Researcher: The target is a HigA family addiction module antidote protein from Pararobbsia silviterrae, possibly a single domain of it, and the binder is an antibody Fv.

Target: MANSEFIHPGVIVRQHCLERFNLSVTEAAAALGVSRQALTNLLGGKASISPEMALRLDKAFGGGAETWLQRQLLHDLAKARLRLNELNGVRMVTEQQSSLF

Starting design: VH: EVQLVESGGGLVQPGGSLRLSCAASGYTVSNAIDHWVRQAPGKGLEWVGMIVPAFGVTRFNPNFKDRFTISADTSKNTAYLQMNSLRAEDTAVYYCATYLARSDYIDYWGQGTLVTVSS VL: DIQMTQSPSSLSASVGDRVTITCKSSQSLLYELFNKNALAWYQQKPGKAPKLLIYWASTLQSGVPSRFSGSGSGTDFTLTISSLQPEDFATYYCQQFKSRHLTFGQGTKVEIK

In silico complex, binder last:
Amino acid sequence: MANSEFIHPGVIVRQHCLERFNLSVTEAAAALGVSRQALTNLLGGKASISPEMALRLDKAFGGGAETWLQRQLLHDLAKARLRLNELNGVRMVTEQQSSLF
Amino acid sequence: EVQLVESGGGLVQPGGSLRLSCAASGYTVSNAIDHWVRQAPGKGLEWVGMIVPAFGVTRFNPNFKDRFTISADTSKNTAYLQMNSLRAEDTAVYYCATYLARSDYIDYWGQGTLVTVSS
Amino acid sequence: DIQMTQSPSSLSASVGDRVTITCKSSQSLLYELFNKNALAWYQQKPGKAPKLLIYWASTLQSGVPSRFSGSGSGTDFTLTISSLQPEDFATYYCQQFKSRHLTFGQGTKVEIK
Repeated sequence: MANSEFIHPGVIVRQHCLERFNLSVTEAAAALGVSRQALTNLLGGKASISPEMALRLDKAFGGGAETWLQRQLLHDLAKARLRLNELNGVRMVTEQQSSLF
Repeated sequence: EVQLVESGGGLVQPGGSLRLSCAASGYTVSNAIDHWVRQAPGKGLEWVGMIVPAFGVTRFNPNFKDRFTISADTSKNTAYLQMNSLRAEDTAVYYCATYLARSDYIDYWGQGTLVTVSS
Repeated sequence: DIQMTQSPSSLSASVGDRVTITCKSSQSLLYELFNKNALAWYQQKPGKAPKLLIYWASTLQSGVPSRFSGSGSGTDFTLTISSLQPEDFATYYCQQFKSRHLTFGQGTKVEIK
């Protein structure tokens, strides 16, 4: 089941960084070295975890920068798969002689 | 090597106060989350509360918040549990326990200090 | 708060027996960041502090004998001792660490006959 793949990374940031330490948005933003609005956008799903943000999250709160990016990747891919059912005209590019074995 | 040493336990009368100390070595208190956990004689483990010294944030089991406070002194690498208005049911061994920054589970426990509340 | 319920409260078993202790939580312990369950098992012998056996539901702590194992997910978890040894006489506690209000199961006392 792909339920965890639909969880917006902002929810996970709130759980691991704010709730875990009982921090306000203002306090967590200060720890990350970002503006309160930047963090609010991330927590609300209006912004993605960039590689720089992943490094900031890891340095301030742990979890691993690669892990943070993987959560963002899984979320983005899950959303894109929903849209792909609406996209037409995608064709596989191959020469019939290809073998997968 | 990480070590936690509790002290300050003893006999106290109902209504009294006591301050427990948890001296830490092998890590810096500001890099950890320190918990207090107690165990009444013959009973299970009960979480009392915690402090995150880096942010000055505390949380308590609601049963203790009004009577207990937790603090830390980073210059002494020590956490404290201040207990006021003590009752007989507060008789227990009190442990400090910690997990270091970036660890998410309790990995280290002190030896415990006994608090006895009786007249 | 996340409540933890262990069963049984106590048990008696012989050396060599397979022992199973269960722990149920009132809410899912799935920790989304790591896709792991935030549950630990502790062993406590009389007069001693608890000792960590297992964390993240199934990860064995360094130095803990391989006869100990943890399993389960979501709300249902199990500690298994595959072949009980005399030194395994103790009380065992599960503990959730998904929330900052840490909670413990009530404990399971294992007596060896």

How does the starting design sit?

Modeller: Structures and outcomes here are all computed, with no affinity measured. Numbering is sequential along the heavy chain (HC) and light chain (LC). LC CDR-L1 lies against the target's I12, H16, G63, T67 and W68. HC CDR-H1 and CDR-H2 cover target F21, N22 and L23, while CDR-H3 forms salt bridges with target R20 and D58. LC CDR-L3 also reaches R20.

Researcher: LC Y31, in CDR-L1, rests against target H16 and hydrogen-bonds to it. What does Y31F do?

Modeller: Computed binding goes down sharply, and the complex has no reliable predicted arrangement. Phenylalanine lacks only the hydroxyl, which suggests that the hydrogen bond matters.

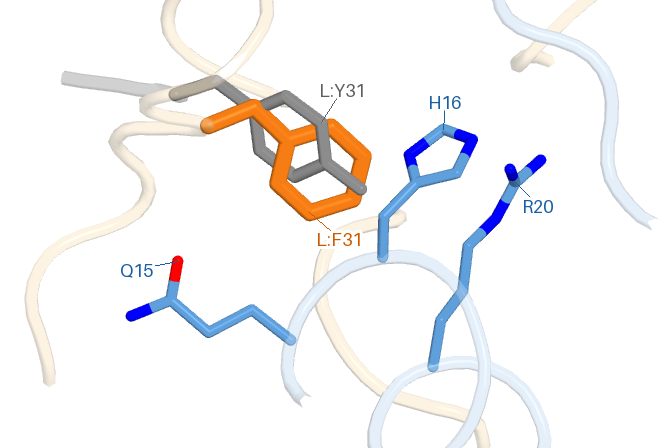
LC Y31F is shown near target Q15, H16 and R20, with the old side chain gray, the new one orange and target residues blue. Each close-up shows one of several predicted models, with close polar atoms joined by dashes; a bond that most other predictions lack is treated as absent in the text.

Researcher: HC I33, in CDR-H1, leans on target F21. How does I33Q fare?

Modeller: It scores about level with the starting design, which remains the current lead. Glutamine only grazes target R20 and F21, so the isoleucine contact may contribute little.

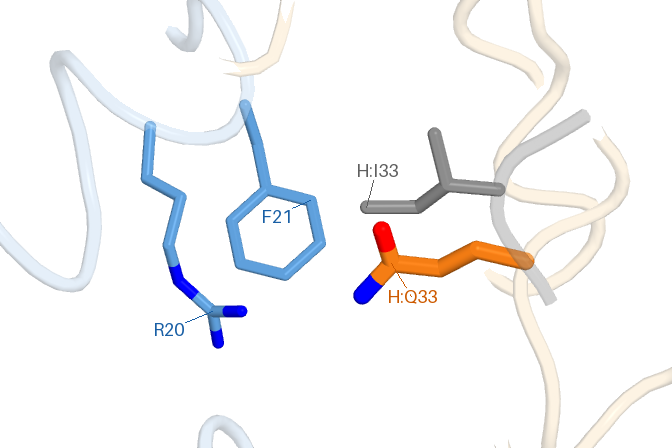
HC I33Q is shown with target R20 and F21.

Researcher: HC A101, in CDR-H3, has no consistent contact with the target. What about A101I?

Modeller: That mutation is predicted to boost binding, and the variant becomes the current lead. I101 meets target F21, and its backbone hydrogen-bonds to R20. The larger hydrophobic side chain probably fills space beside the aromatic ring that alanine cannot reach.

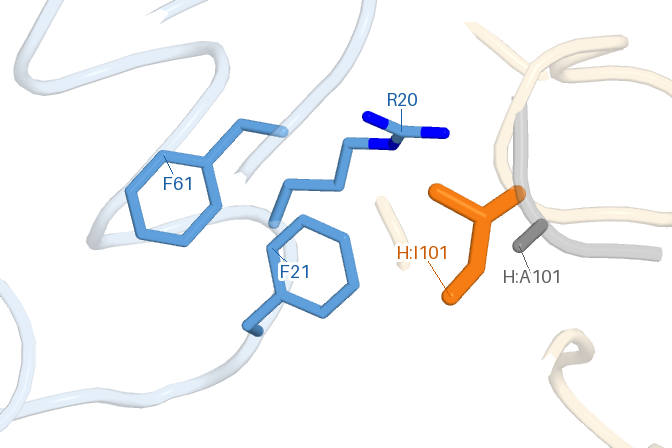
HC A101I is shown with target R20, F21 and F61.

Researcher: LC L33, in CDR-L1, nestles among target I12, H16, T67 and W68. What happens with L33S?

Modeller: The variant scores far below the current lead and cannot be placed on the target with confidence. Serine is likely too small and polar to cover this largely hydrophobic patch.

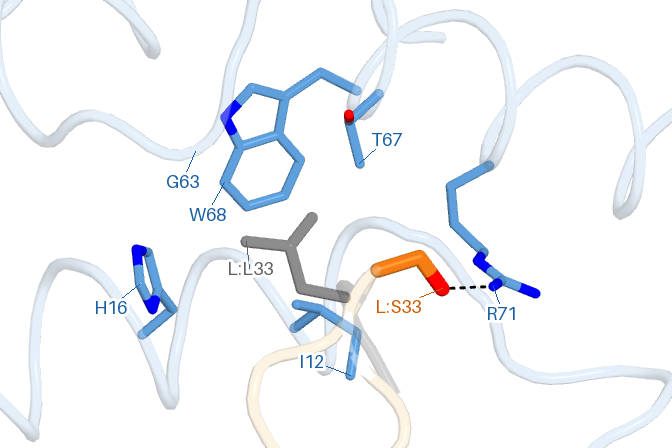
LC L33S is shown with target I12, H16, G63, T67, W68 and R71.

Researcher: HC D104, in CDR-H3, forms a salt bridge with target R20. And D104R?

Modeller: The modelled interface deteriorates badly. R104 makes no lasting contact with the target. The mutation puts a positive charge near R20, so repulsion is a plausible cause.

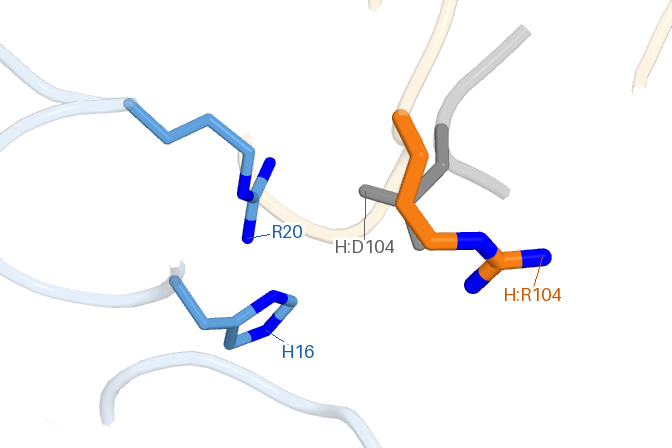
HC D104R is shown with target H16 and R20.

Researcher: LC R100, in CDR-L3, lies against target R20, with their like charges close together. How does R100P compare?

Modeller: Computed binding goes up, and the current lead now carries this mutation along with HC A101I. Proline still contacts R20. It probably helps by removing the repulsion, and it may also stiffen the loop.

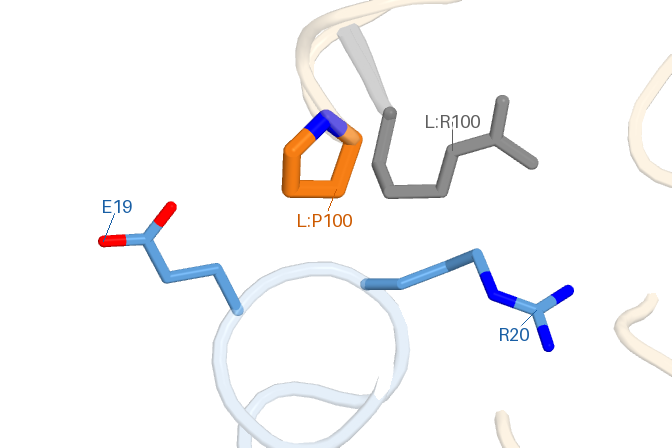
LC R100P is shown with target E19 and R20.

Researcher: HC V52, in CDR-H2, touches target F21. What comes of V52L?

Modeller: It is inferior by the score and is not kept. Leucine reaches target L23 as well as F21, so the contacts do not explain the decline. Its longer shape may fit less comfortably.

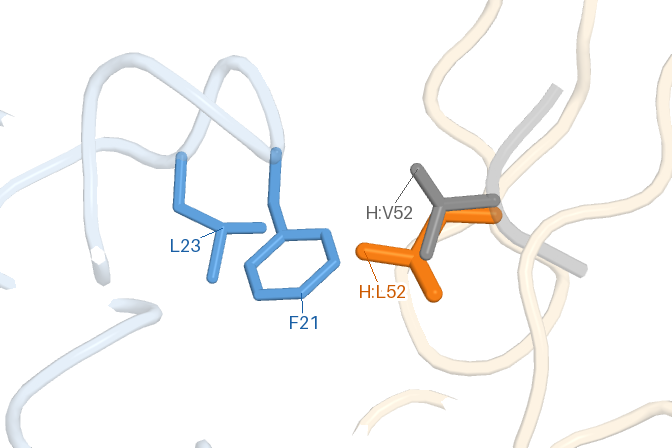
HC V52L is shown with target F21 and L23.

Researcher: In the current lead, LC Y31 touches target Q15 and H16 and hydrogen-bonds to H16. What does Y31Q give?

Modeller: It is predicted to diminish binding greatly. Glutamine only brushes H16. Elsewhere, HC F55 gains contact with target F61, while HC T58 loses its backbone hydrogen bond to target N22. A polar group alone seems insufficient, perhaps because it must be held in the right place.

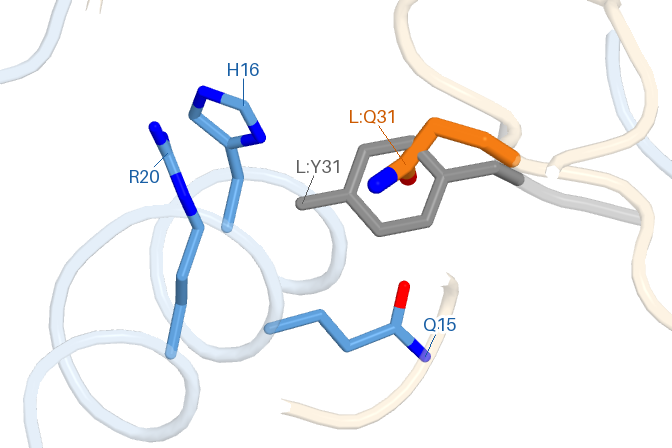
LC Y31Q is shown with target Q15, H16 and R20.

Researcher: And LC Y31I, replacing that same tyrosine against target Q15 and H16?

Modeller: This variant scores far below the current lead, with no dependable binding geometry. Isoleucine's side chain cannot hydrogen-bond to H16, which probably counts against it as it does against phenylalanine.

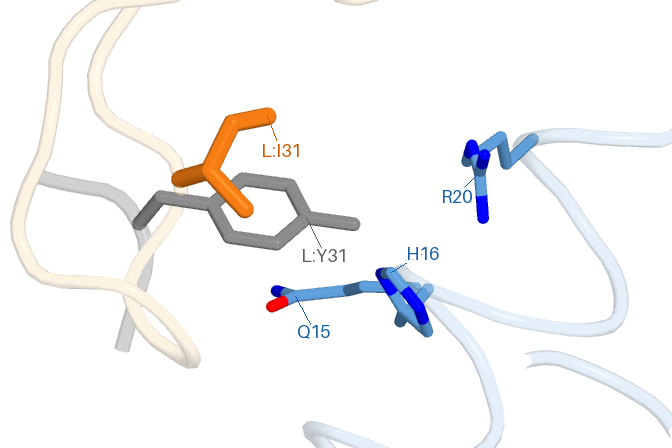
LC Y31I is shown with target Q15, H16 and R20.

Researcher: HC R102, in CDR-H3, forms a salt bridge with target D58 and hydrogen-bonds to the backbone of D58 and K59. What if HC R102S is combined with LC Y31S, at the tyrosine contacting target Q15 and H16?

Modeller: Computed binding goes down steeply, and the predicted placement is uncertain. Serine is presumably too short to replace either residue, but the loss cannot be divided between the mutations.

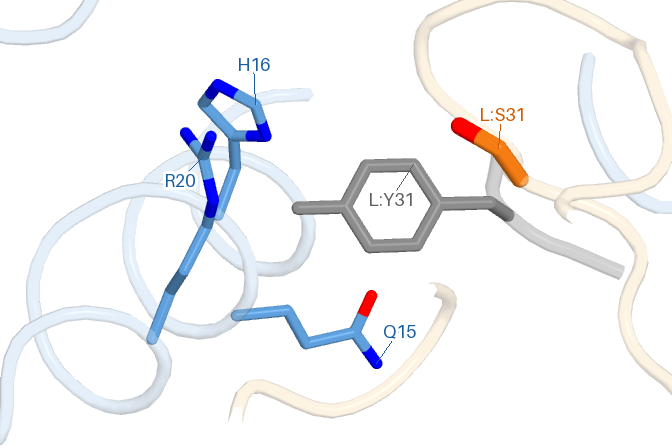
LC Y31S is shown with target Q15, H16 and R20.

Researcher: HC V57, in CDR-H2, contacts target N22, and HC D104 still has its salt bridge to target R20. How do V57A and D104P do together?

Modeller: The modelled interface improves, and both mutations join the current lead. A57 keeps the N22 contact, while P104 only skims R20. HC I101 now also reaches target F61, and LC Y31 loses touch with target Q15. Proline may shape CDR-H3 favorably, though neither mutation can be credited alone. The salt bridge is dispensable in this combination, which supports repulsion as the trouble with D104R.

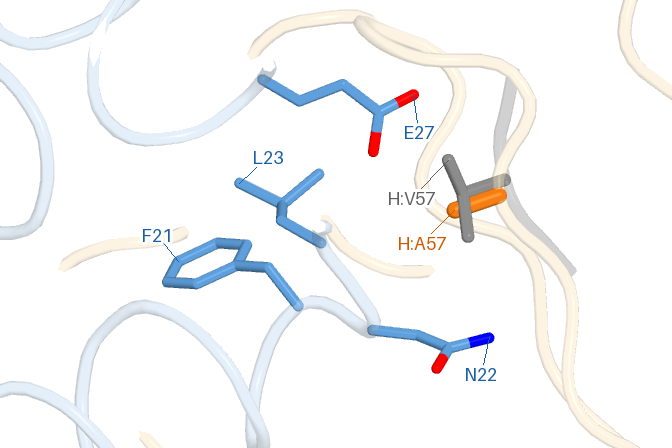
HC V57A is shown with target F21, N22, L23 and E27.

Researcher: LC Y31 still rests on target H16 and hydrogen-bonds to it. What about Y31D?

Modeller: By the score it is inferior to the current lead, though less drastically than the earlier mutations here. Aspartate keeps both the contact and the hydrogen bond with H16. That bond may limit the damage, while tyrosine's ring probably offers a broader surface.

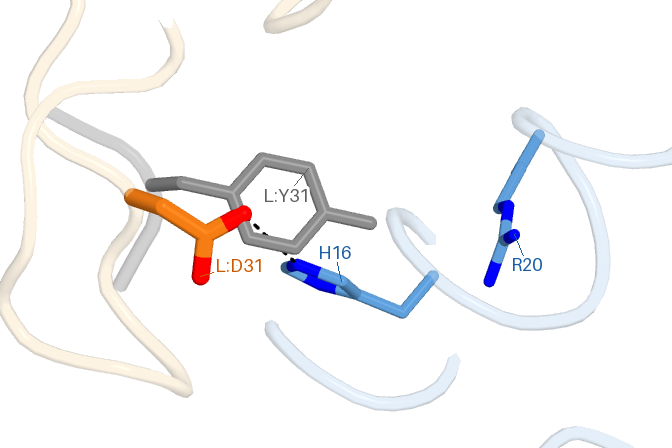
LC Y31D is shown with target H16 and R20.

Researcher: HC S103, in CDR-H3, makes no regular contact with the target. What does S103R do?

Modeller: Computed binding is essentially unchanged, so the current lead stands. Arginine does not engage the target either, although LC Y31 regains target Q15. The charge is probably tolerated because it stays clear of the target.

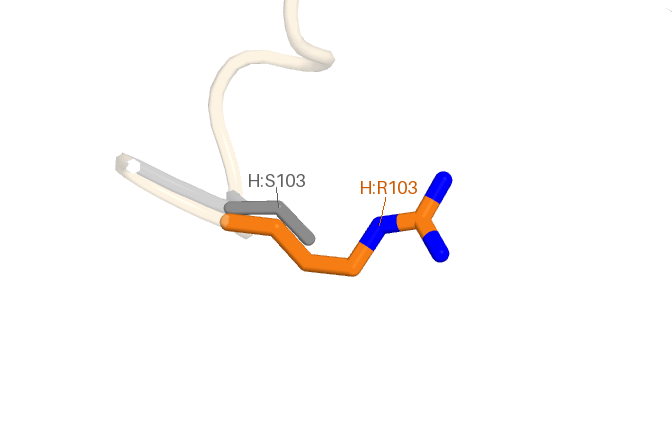
HC S103R is shown, with no target residue near enough to be drawn.

Researcher: What about LC L33Y, at the leucine among target I12, H16, T67 and W68?

Modeller: The modelled interface deteriorates severely. Tyrosine keeps I12, H16 and W68, loses T67, and makes backbone hydrogen bonds to target Q15 and R71. LC Y31 and E32 also engage Q15. However, HC R59 loses its hydrogen bond to the backbone of target E19, HC I101 leaves target F61, and HC R102 loses its salt bridge with target D58. The bulky ring may shift the whole Fv, trading HC contacts for local ones.

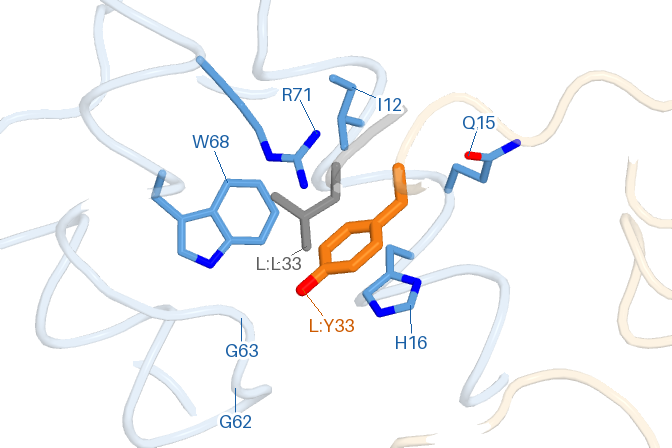
LC L33Y is shown with target I12, Q15, H16, G62, G63, W68 and R71.

Researcher: LC Y31 hydrogen-bonds to target H16, while LC H101, in CDR-L3, has no stable target contact. How does Y31N with H101Q fare?

Modeller: The pair is predicted to diminish binding substantially. Neither new side chain holds a contact, although LC L33 gains a backbone hydrogen bond to target R71. Losing the H16 interaction fits the other Y31 variants, but H101Q could contribute too.

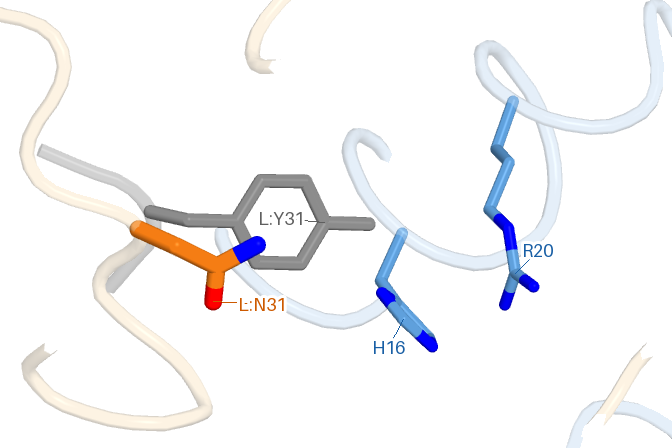
LC Y31N is shown with target H16 and R20.

Researcher: LC F34, in CDR-L1, lies across target H16, G63 and T67. What happens with F34V?

Modeller: It scores far below the current lead. Valine retains only a faint contact with T67. It probably lacks the reach and flat face needed to span H16 and the surface at G63.

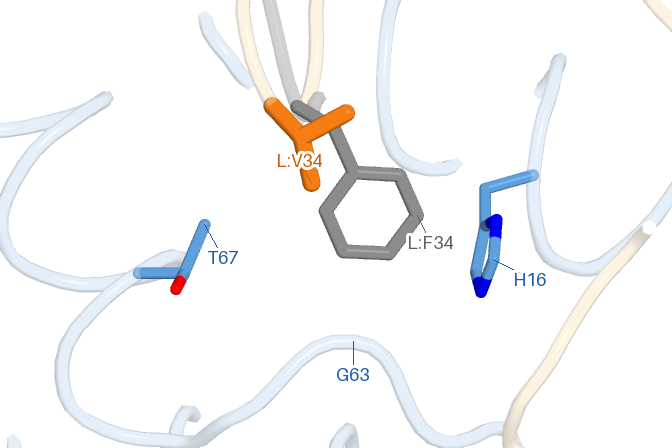
LC F34V is shown with target H16, G63 and T67.

Researcher: Which design is best overall?

Modeller: The one carrying HC V57A, A101I and D104P with LC R100P. It scores far above the starting design, and its interface is predicted with confidence.

Final design: VH: EVQLVESGGGLVQPGGSLRLSCAASGYTVSNAIDHWVRQAPGKGLEWVGMIVPAFGATRFNPNFKDRFTISADTSKNTAYLQMNSLRAEDTAVYYCATYLIRSPYIDYWGQGTLVTVSS VL: DIQMTQSPSSLSASVGDRVTITCKSSQSLLYELFNKNALAWYQQKPGKAPKLLIYWASTLQSGVPSRFSGSGSGTDFTLTISSLQPEDFATYYCQQFKSPHLTFGQGTKVEIK

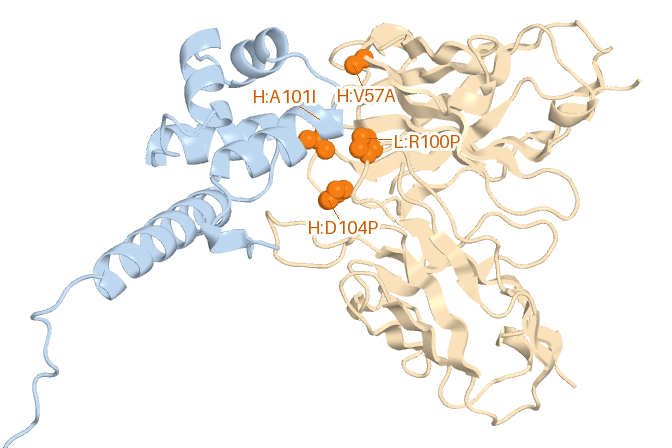
The whole final complex is shown with the target pale blue, the binder pale orange and the side chains that differ from the start as orange spheres.

Researcher: What does this target want from a binder?

Modeller: The predictions favor a closely fitted CDR-L1. That means tyrosine at LC 31 to hydrogen-bond with target H16, leucine at LC 33 against target I12, H16, T67 and W68, and a broad ring at LC 34 over target H16 and G63.

They also favor hydrophobic isoleucine at HC 101 against target F21 and F61, and compact valine at HC 52 beside F21. HC R102 pairs with target D58, and HC T58 and R59 hydrogen-bond to target N22 and E19, though their individual value is not isolated. Proline suits LC 100, and proline at HC 104 is favored together with alanine at HC 57. HC 33 and 103 tolerate the mutations tried.

The predictions disfavor positive charge near target R20, losing the hydrogen bond to H16, shrinking LC 33 or 34, and adding bulk at LC 33 or HC 52, even when it brings new contacts.